Designing an antibody Fv against a putative acyltransferase

The target was a putative acyltransferase from Pseudomonadota, possibly a single domain of it. Its binding site spread across several strands and the neighbouring loops and helices.

Target sequence: MVWSPAKPAPETYLQKAQDRIIFVAEDDSGQIIGYGDLELNGHIDHLYTHPDWVGTGVGTAVYQALEAAARKKGMVLLFVEASESARYLFERQGFHIDNRNDFSINNVPIHNYRMSKQLA

Starting Fv: VH: EVQLVQSGAEVKKPGESLKISCKGSGYGSSFLVAGWVRQMPGKGLEWMGDIIIPLNHAYYSEKFKVQVTISADKSISTAYLQWSSLKASDTAMYYCARWLFGDDHYYAYWGQGTLVTVSS VL: DIVMTQTPLSLSVTPGQPASISCRSSQSVVAKNGITLLHWYLQKPGQSPQLLIYEASNRFEGVPDRFSGSGSGTDFTLKISRVEAEDVGVYYCMQAVKVPFTFGQGTKVEIK

Here is the predicted structure of the unmutated complex.
Amino acid sequence: MVWSPAKPAPETYLQKAQDRIIFVAEDDSGQIIGYGDLELNGHIDHLYTHPDWVGTGVGTAVYQALEAAARKKGMVLLFVEASESARYLFERQGFHIDNRNDFSINNVPIHNYRMSKQLA
Amino acid sequence: EVQLVQSGAEVKKPGESLKISCKGSGYGSSFLVAGWVRQMPGKGLEWMGDIIIPLNHAYYSEKFKVQVTISADKSISTAYLQWSSLKASDTAMYYCARWLFGDDHYYAYWGQGTLVTVSS
Amino acid sequence: DIVMTQTPLSLSVTPGQPASISCRSSQSVVAKNGITLLHWYLQKPGQSPQLLIYEASNRFEGVPDRFSGSGSGTDFTLKISRVEAEDVGVYYCMQAVKVPFTFGQGTKVEIK
Repeated sequence: MVWSPAKPAPETYLQKAQDRIIFVAEDDSGQIIGYGDLELNGHIDHLYTHPDWVGTGVGTAVYQALEAAARKKGMVLLFVEASESARYLFERQGFHIDNRNDFSINNVPIHNYRMSKQLA
Repeated sequence: EVQLVQSGAEVKKPGESLKISCKGSGYGSSFLVAGWVRQMPGKGLEWMGDIIIPLNHAYYSEKFKVQVTISADKSISTAYLQWSSLKASDTAMYYCARWLFGDDHYYAYWGQGTLVTVSS
Repeated sequence: DIVMTQTPLSLSVTPGQPASISCRSSQSVVAKNGITLLHWYLQKPGQSPQLLIYEASNRFEGVPDRFSGSGSGTDFTLKISRVEAEDVGVYYCMQAVKVPFTFGQGTKVEIK
């Protein structure tokens, strides 16, 4: 499979009031296969890879585009709430676990990890 | 606390339209991806499709692609499953389910189900 | 589509005895980075499915340690070391390496 490098999302995907940076990756037919967004305070809200593209470098490329945009904007810290699975991606990118968050969804207990990376 | 709540049971006749919903609410994690899973009476689980809520972008099982529409409204954190013309064979329990983080690719959380009954 | 085949389809277990459920996929469910995208769910009578095991061997939050998952490539096993009454229900494996996601047929576990 062939795919394009991560690029800024088309304007049609943006919500005016959110003030965030969005990148997508596409396959050679233009199908979205990766998505990530970054709030202007350094918060990575979403990072998504299409199932067929897991382990192909798409997730990493989207993340790296977000980091590059963060550095260009002069951000000094990135942070995320990562699942157990996603933790490995962020650890490889130089994030450290700051704390564990515990909560529940529909009375099912869950956790994630607040992770951060200094950019300066 | 975070909740994943589906719309209530439906009794419909063949040929009628229907739109059922799955709303994420609460604190702790963004509602990025919802999946729809069908369970016909006395049968197993069938994946119907996933949607990336912020993009309103859906991926379908080919079996369901022409039978239903999967859509989302990010502003109210809601995913939808919709039929333009119900058939008796659409009688089933419909679950929505979600991932904790955008590239987990496992359904950690499930709504309570929406029973759809289609009969004359 | 990747076909997921569970055996047995039905299992009747004396309380306190072990149970083992097999799941075989028609293709590898291992992503290119080595992550196995094979998950196990339990649907108790009258309830929504709940996640037990993700990525072949990881117990989800709150899942008792009597549940374990193992396997590689195309052959996977869910084990319950000592079956309890609350373990009754239908167990499903699911692959998430390729769209469309597919479930096994389910294994109904009952107490003798």

Numbering runs sequentially along each chain, without an antibody scheme. Binder residues are marked VH or VL, and unmarked residues belong to the target. Initially, VH covered Tyr35, His46 and Tyr48 and reached Phe103 and Ile105, while VL lay along the loop from His50 to Thr56. Both chains met Ser85 and Ile110. All structures and outcomes here were computed, not measured.

1. Relative to the starting design, threonine in place of both VH Gly28 and VH Trp99, tyrosine in place of VH His105 and aspartate in place of VL Lys32 left the predicted association about unchanged. The tyrosine added packing against Thr49 and Val54, but the tryptophan's contact with Tyr48 disappeared. Gains and losses may have cancelled, and the start remained the working design.

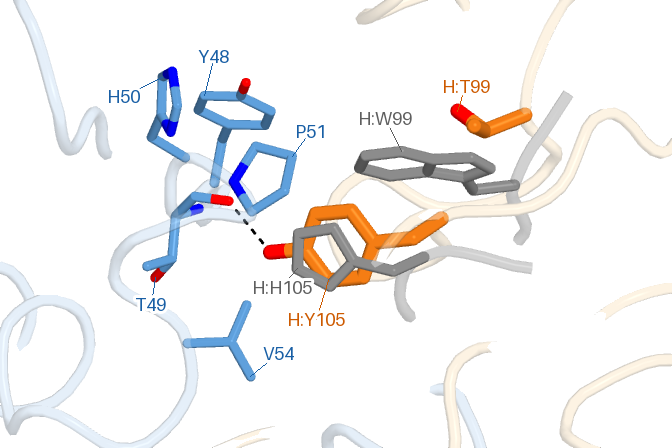
Tyrosine in place of VH His105 and threonine in place of VH Trp99, with old side chains gray, new ones orange and target residues, including Tyr48 and Pro51, blue. Each close-up shows one of several predicted models, with close polar atoms joined by dashes; only those that persist from model to model count as bonds in the text.

2. With arginine in place of VH Tyr59, valine in place of VL Asn33, tyrosine in place of VL Phe60 and glycine in place of VL Ala96, predicted affinity was far lower. No reliable pose emerged. VH Tyr59 had rested against Gln31 and His50 and hydrogen-bonded to the Ile32 backbone, making its loss one possible cause.

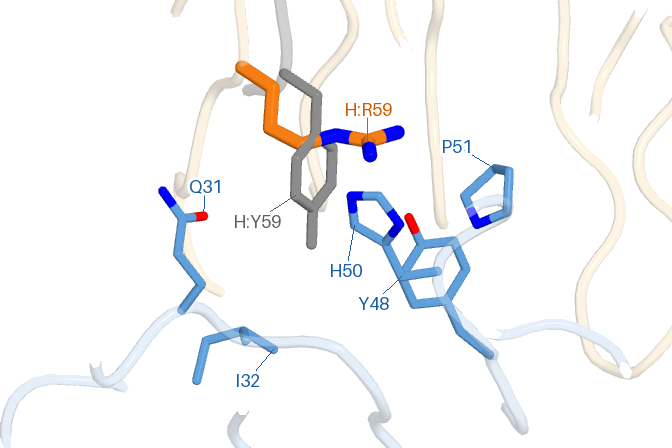
Arginine in place of VH Tyr59, near Gln31, Ile32 and His50.

3. Histidine in place of VH Ser30, valine in place of VH Ile52, tryptophan in place of VH Leu55 and alanine in place of VH Tyr106 brought a large decrease in predicted binding. The Fv could not be placed confidently. Hydrogen-bond partners for Asp45 and Ser85 had been replaced, and tryptophan may have crowded the leucine's space among Tyr13, Ile32 and Tyr35.

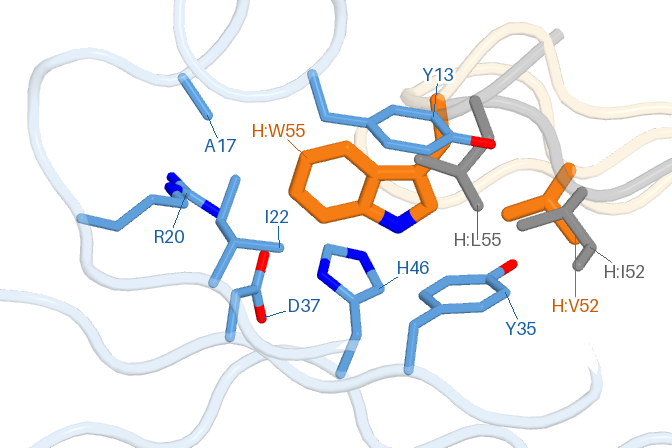
Tryptophan in place of VH Leu55 and valine in place of VH Ile52, near Tyr13 and Tyr35.

4. With isoleucine in place of VH Ser30 and methionine in place of VH His105, modelled engagement faded sharply. The pose was uncertain, but neither nonpolar side chain could have reproduced the former hydrogen bonds to Asp45 and the Thr49 backbone.

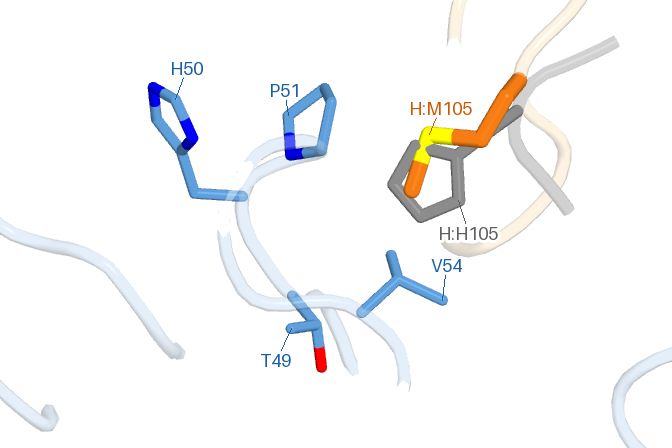
Methionine in place of VH His105, near Thr49 and Pro51.

5. The variant carrying methionine in place of VL Asn33 and leucine in place of VL Lys98 was predicted to bind far worse than the working design. No convincing complex emerged. The asparagine had lain against Gly55 and the lysine had only grazed Asp52, contacts too modest to explain the drop.

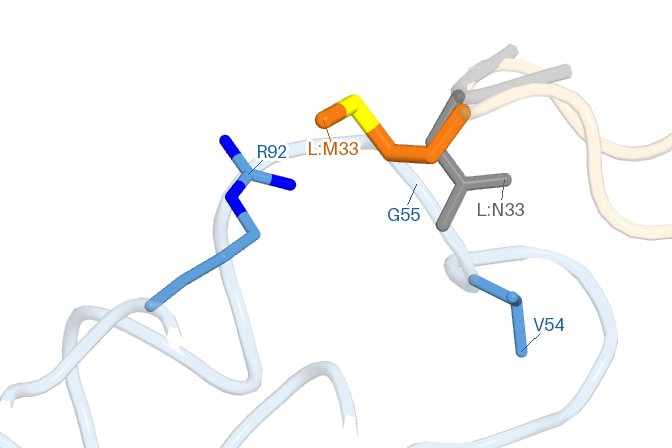
Methionine in place of VL Asn33, near Val54 and Gly55.

6. The model suggested that phenylalanine in place of VH Leu32 and tyrosine in place of VH His105 left affinity higher than before. Phenylalanine retained Tyr35 and His46 and also reached Tyr48. Tyrosine preserved the hydrogen bond to the Thr49 backbone while extending its packing from Pro51 to Thr49 and Val54. The larger rings probably covered more nonpolar surface, and both mutations entered the working design.

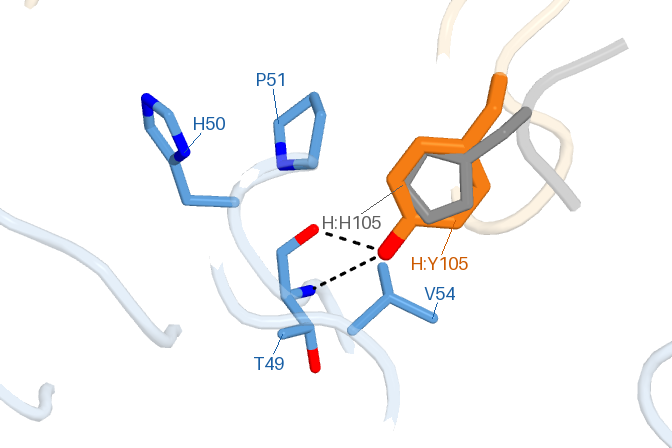
Tyrosine in place of VH His105, near Thr49, Pro51 and Val54.

7. Relative to this working design, serine in place of VH Phe101 and valine in place of VL Glu61 weakened the predicted association. Serine lost the ring's contact with Ser83. Valine packed against Val108 and Ile110 but could not keep glutamate's hydrogen bond to His111. Either loss may have mattered.

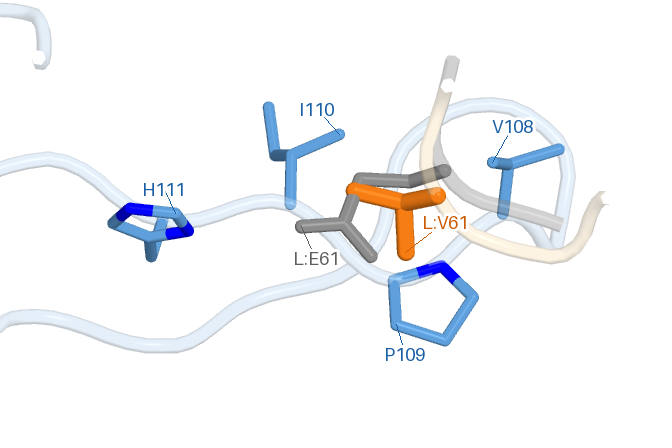
Valine in place of VL Glu61, near Val108, Ile110 and His111.

8. With isoleucine in place of VH Phe32 and phenylalanine in place of VH Leu55, predicted affinity was much lower. No dependable pose was found. Both original residues had touched Tyr35, so a branch near the backbone or a bulkier ring may have fitted poorly there.

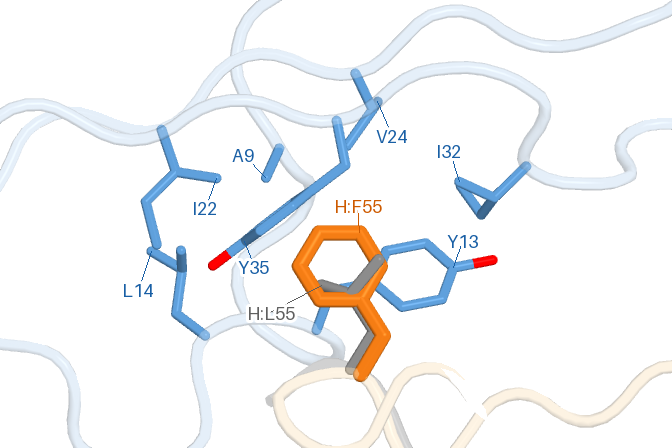
Phenylalanine in place of VH Leu55, near Val24, Ile32 and Tyr35.

9. Leucine in place of VH Phe32 and glutamate in place of VH Gly102 produced essentially no change in predicted binding. Leucine kept the ring's partners, including Tyr48, suggesting that aromaticity was dispensable there. Glutamate packed against His46 and Leu47, which glycine had only brushed, and hydrogen-bonded to the Leu47 backbone. Neither mutation was retained.

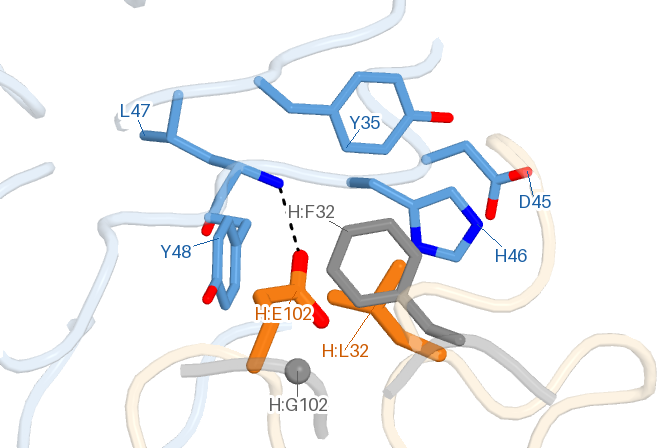
Leucine in place of VH Phe32 and glutamate in place of VH Gly102, near Tyr35, His46 and Leu47.

10. With asparagine in place of VH Val33 and threonine in place of VL Val97, modelled engagement remained about steady. Asparagine gave up packing against Tyr48, while threonine, like its predecessor, scarcely met Pro51 and Asp52. New hydrogen bonds from VH Ser30 to Asp45 and His46 may have compensated. The working design stood.

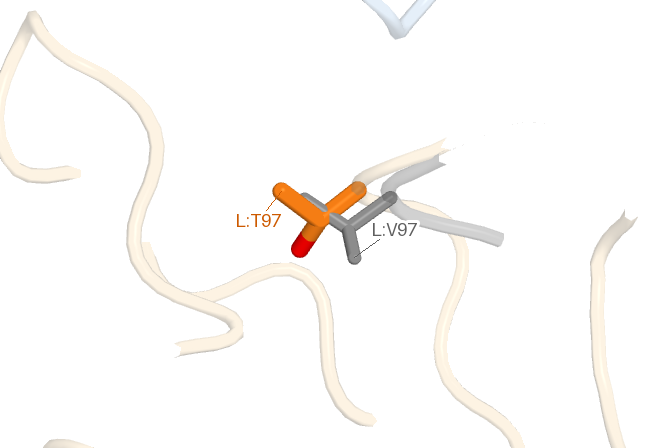
Threonine in place of VL Val97, with no target residue close enough to draw.

11. The variant carrying asparagine in place of VH Asp104 and tyrosine in place of VL Val97 greatly underperformed the working design in predicted binding. Both positions had only marginal contacts before and after, which explained little. VH Val33 lost Tyr48 and VL Phe60 lost Ile110, hinting at an indirect effect.

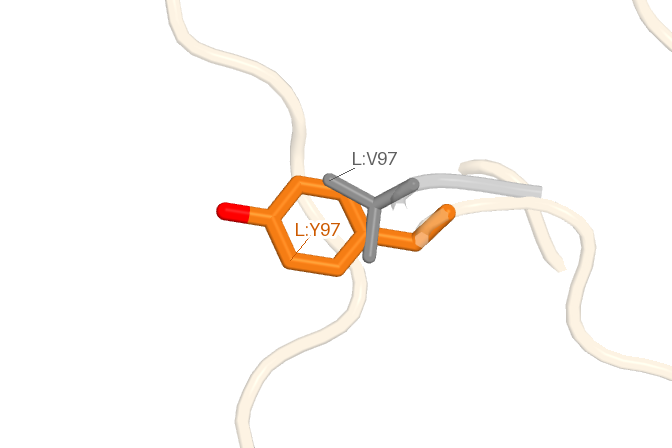
Tyrosine in place of VL Val97, with no target residue within drawing range.

12. The model suggested that phenylalanine in place of VH Ile52 and aspartate in place of VH Phe101 left affinity far lower than before. The pose was unresolved. The new ring may have been too large where isoleucine met Tyr48, or a charge too costly to bury where phenylalanine met Ser83.

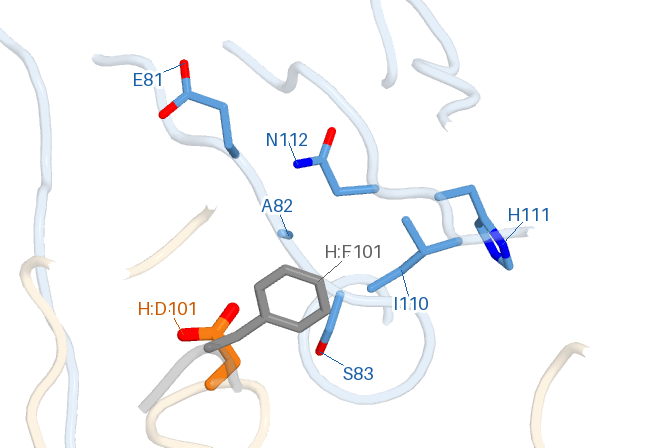
Aspartate in place of VH Phe101, near Glu81 and Ser83.

13. Relative to the working design, methionine in place of VH Gly28 and tyrosine in place of VL Val99 strengthened the predicted association. Methionine reached Glu81 and Asn101, where glycine had made no lasting contact. Tyrosine kept valine's packing against His50 and Pro51 and its backbone hydrogen bond to Asp52. VH Ser30 also gained hydrogen bonds to Asp45 and His46. The added contacts plausibly helped, and both mutations were kept.

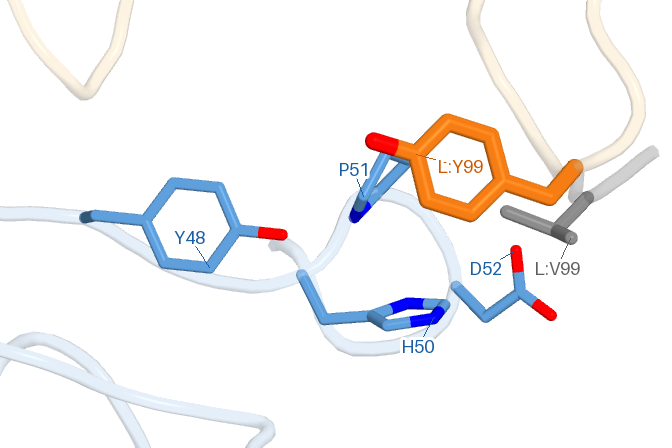
Tyrosine in place of VL Val99, near His50, Pro51 and Asp52.

14. With phenylalanine in place of both VH Met28 and VH Leu100, leucine in place of VH Ile52 and histidine in place of VH Phe101, predicted affinity was higher. VH Phe28 exchanged methionine's partners for Phe103 and Ile105, VH Leu52 added Tyr35 to Tyr48, and VH Phe100 added Ser83 to Ile110. Histidine only skimmed Glu81, leaving a largely hydrophobic pocket around Leu47, Val80 and Phe90. The new packing apparently outweighed that loss, and all four mutations were carried forward.

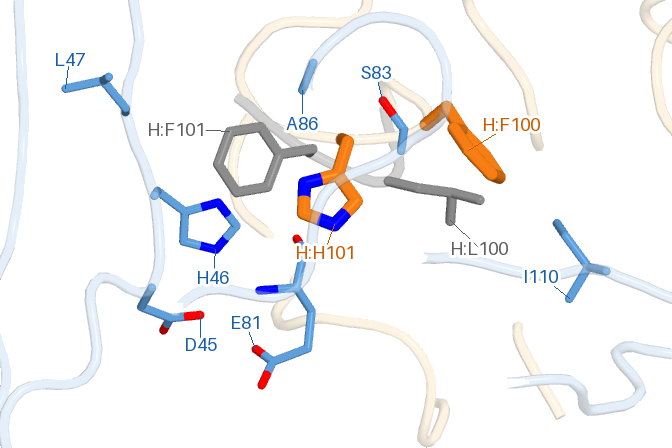
Histidine in place of VH Phe101 and phenylalanine in place of VH Leu100, near Glu81, Ser83 and Ile110.

15. Glycine in place of VH Ser30 and glutamate in place of VH Pro54 brought a decrease in predicted binding. Glycine lost serine's hydrogen bond to His46, while glutamate maintained proline's contact with Tyr35. The missing bond or greater loop flexibility may have been responsible.

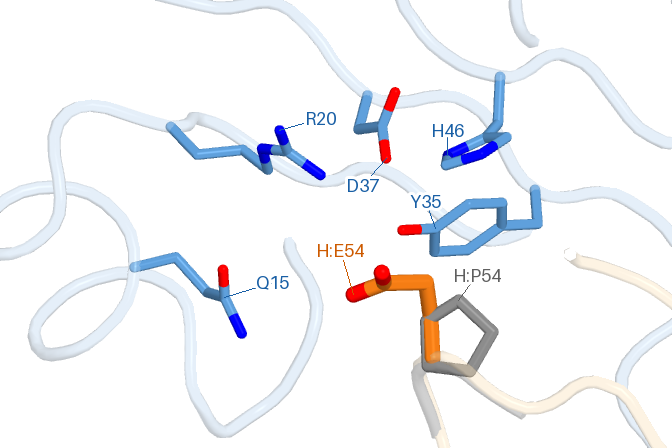
Glutamate in place of VH Pro54, near Arg20 and Tyr35.

Variant 14 was the best design overall, with a confidently modelled interface and far better predicted binding than the start.

Final Fv: VH: EVQLVQSGAEVKKPGESLKISCKGSGYFSSFFVAGWVRQMPGKGLEWMGDILIPLNHAYYSEKFKVQVTISADKSISTAYLQWSSLKASDTAMYYCARWFHGDDYYYAYWGQGTLVTVSS VL: DIVMTQTPLSLSVTPGQPASISCRSSQSVVAKNGITLLHWYLQKPGQSPQLLIYEASNRFEGVPDRFSGSGSGTDFTLKISRVEAEDVGVYYCMQAVKYPFTFGQGTKVEIK

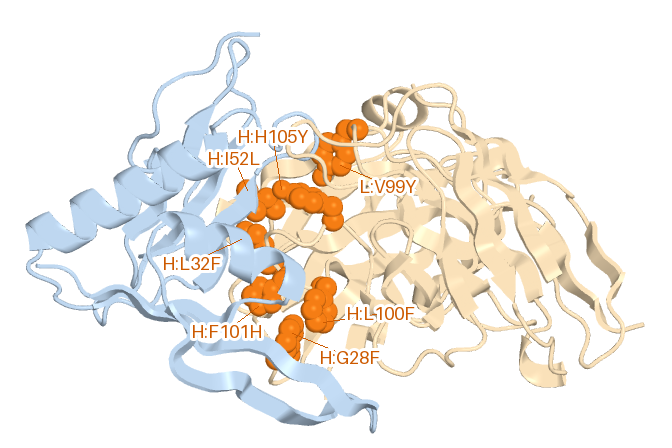
The final complex, with the target pale blue, the binder pale orange and side chains that differ from the start as orange spheres.

The predictions favored hydrophobic packing across three patches. VH Phe32 and VH Leu52 covered Tyr35 and Tyr48, with leucine also tolerated at VH position 32. VH Tyr105 and VL Tyr99 combined packing against Pro51 with nearby hydrogen bonds. VH Phe28 and VH Phe100 presented rings to the patch of Phe103, Ile105 and Ile110. Since mutations always came in groups, individual contributions remained inferences.

The predictions also favored keeping a small hydrogen-bonding side chain at VH position 30, leucine at VH position 55 and a polar partner for His111 at VL position 61. Changes to avoid, judging from the variants that contained them, included aromatic bulk at VH positions 52 and 55, serine or aspartate at VH position 101, methionine at VH position 105 and nonpolar replacements for VL Asn33.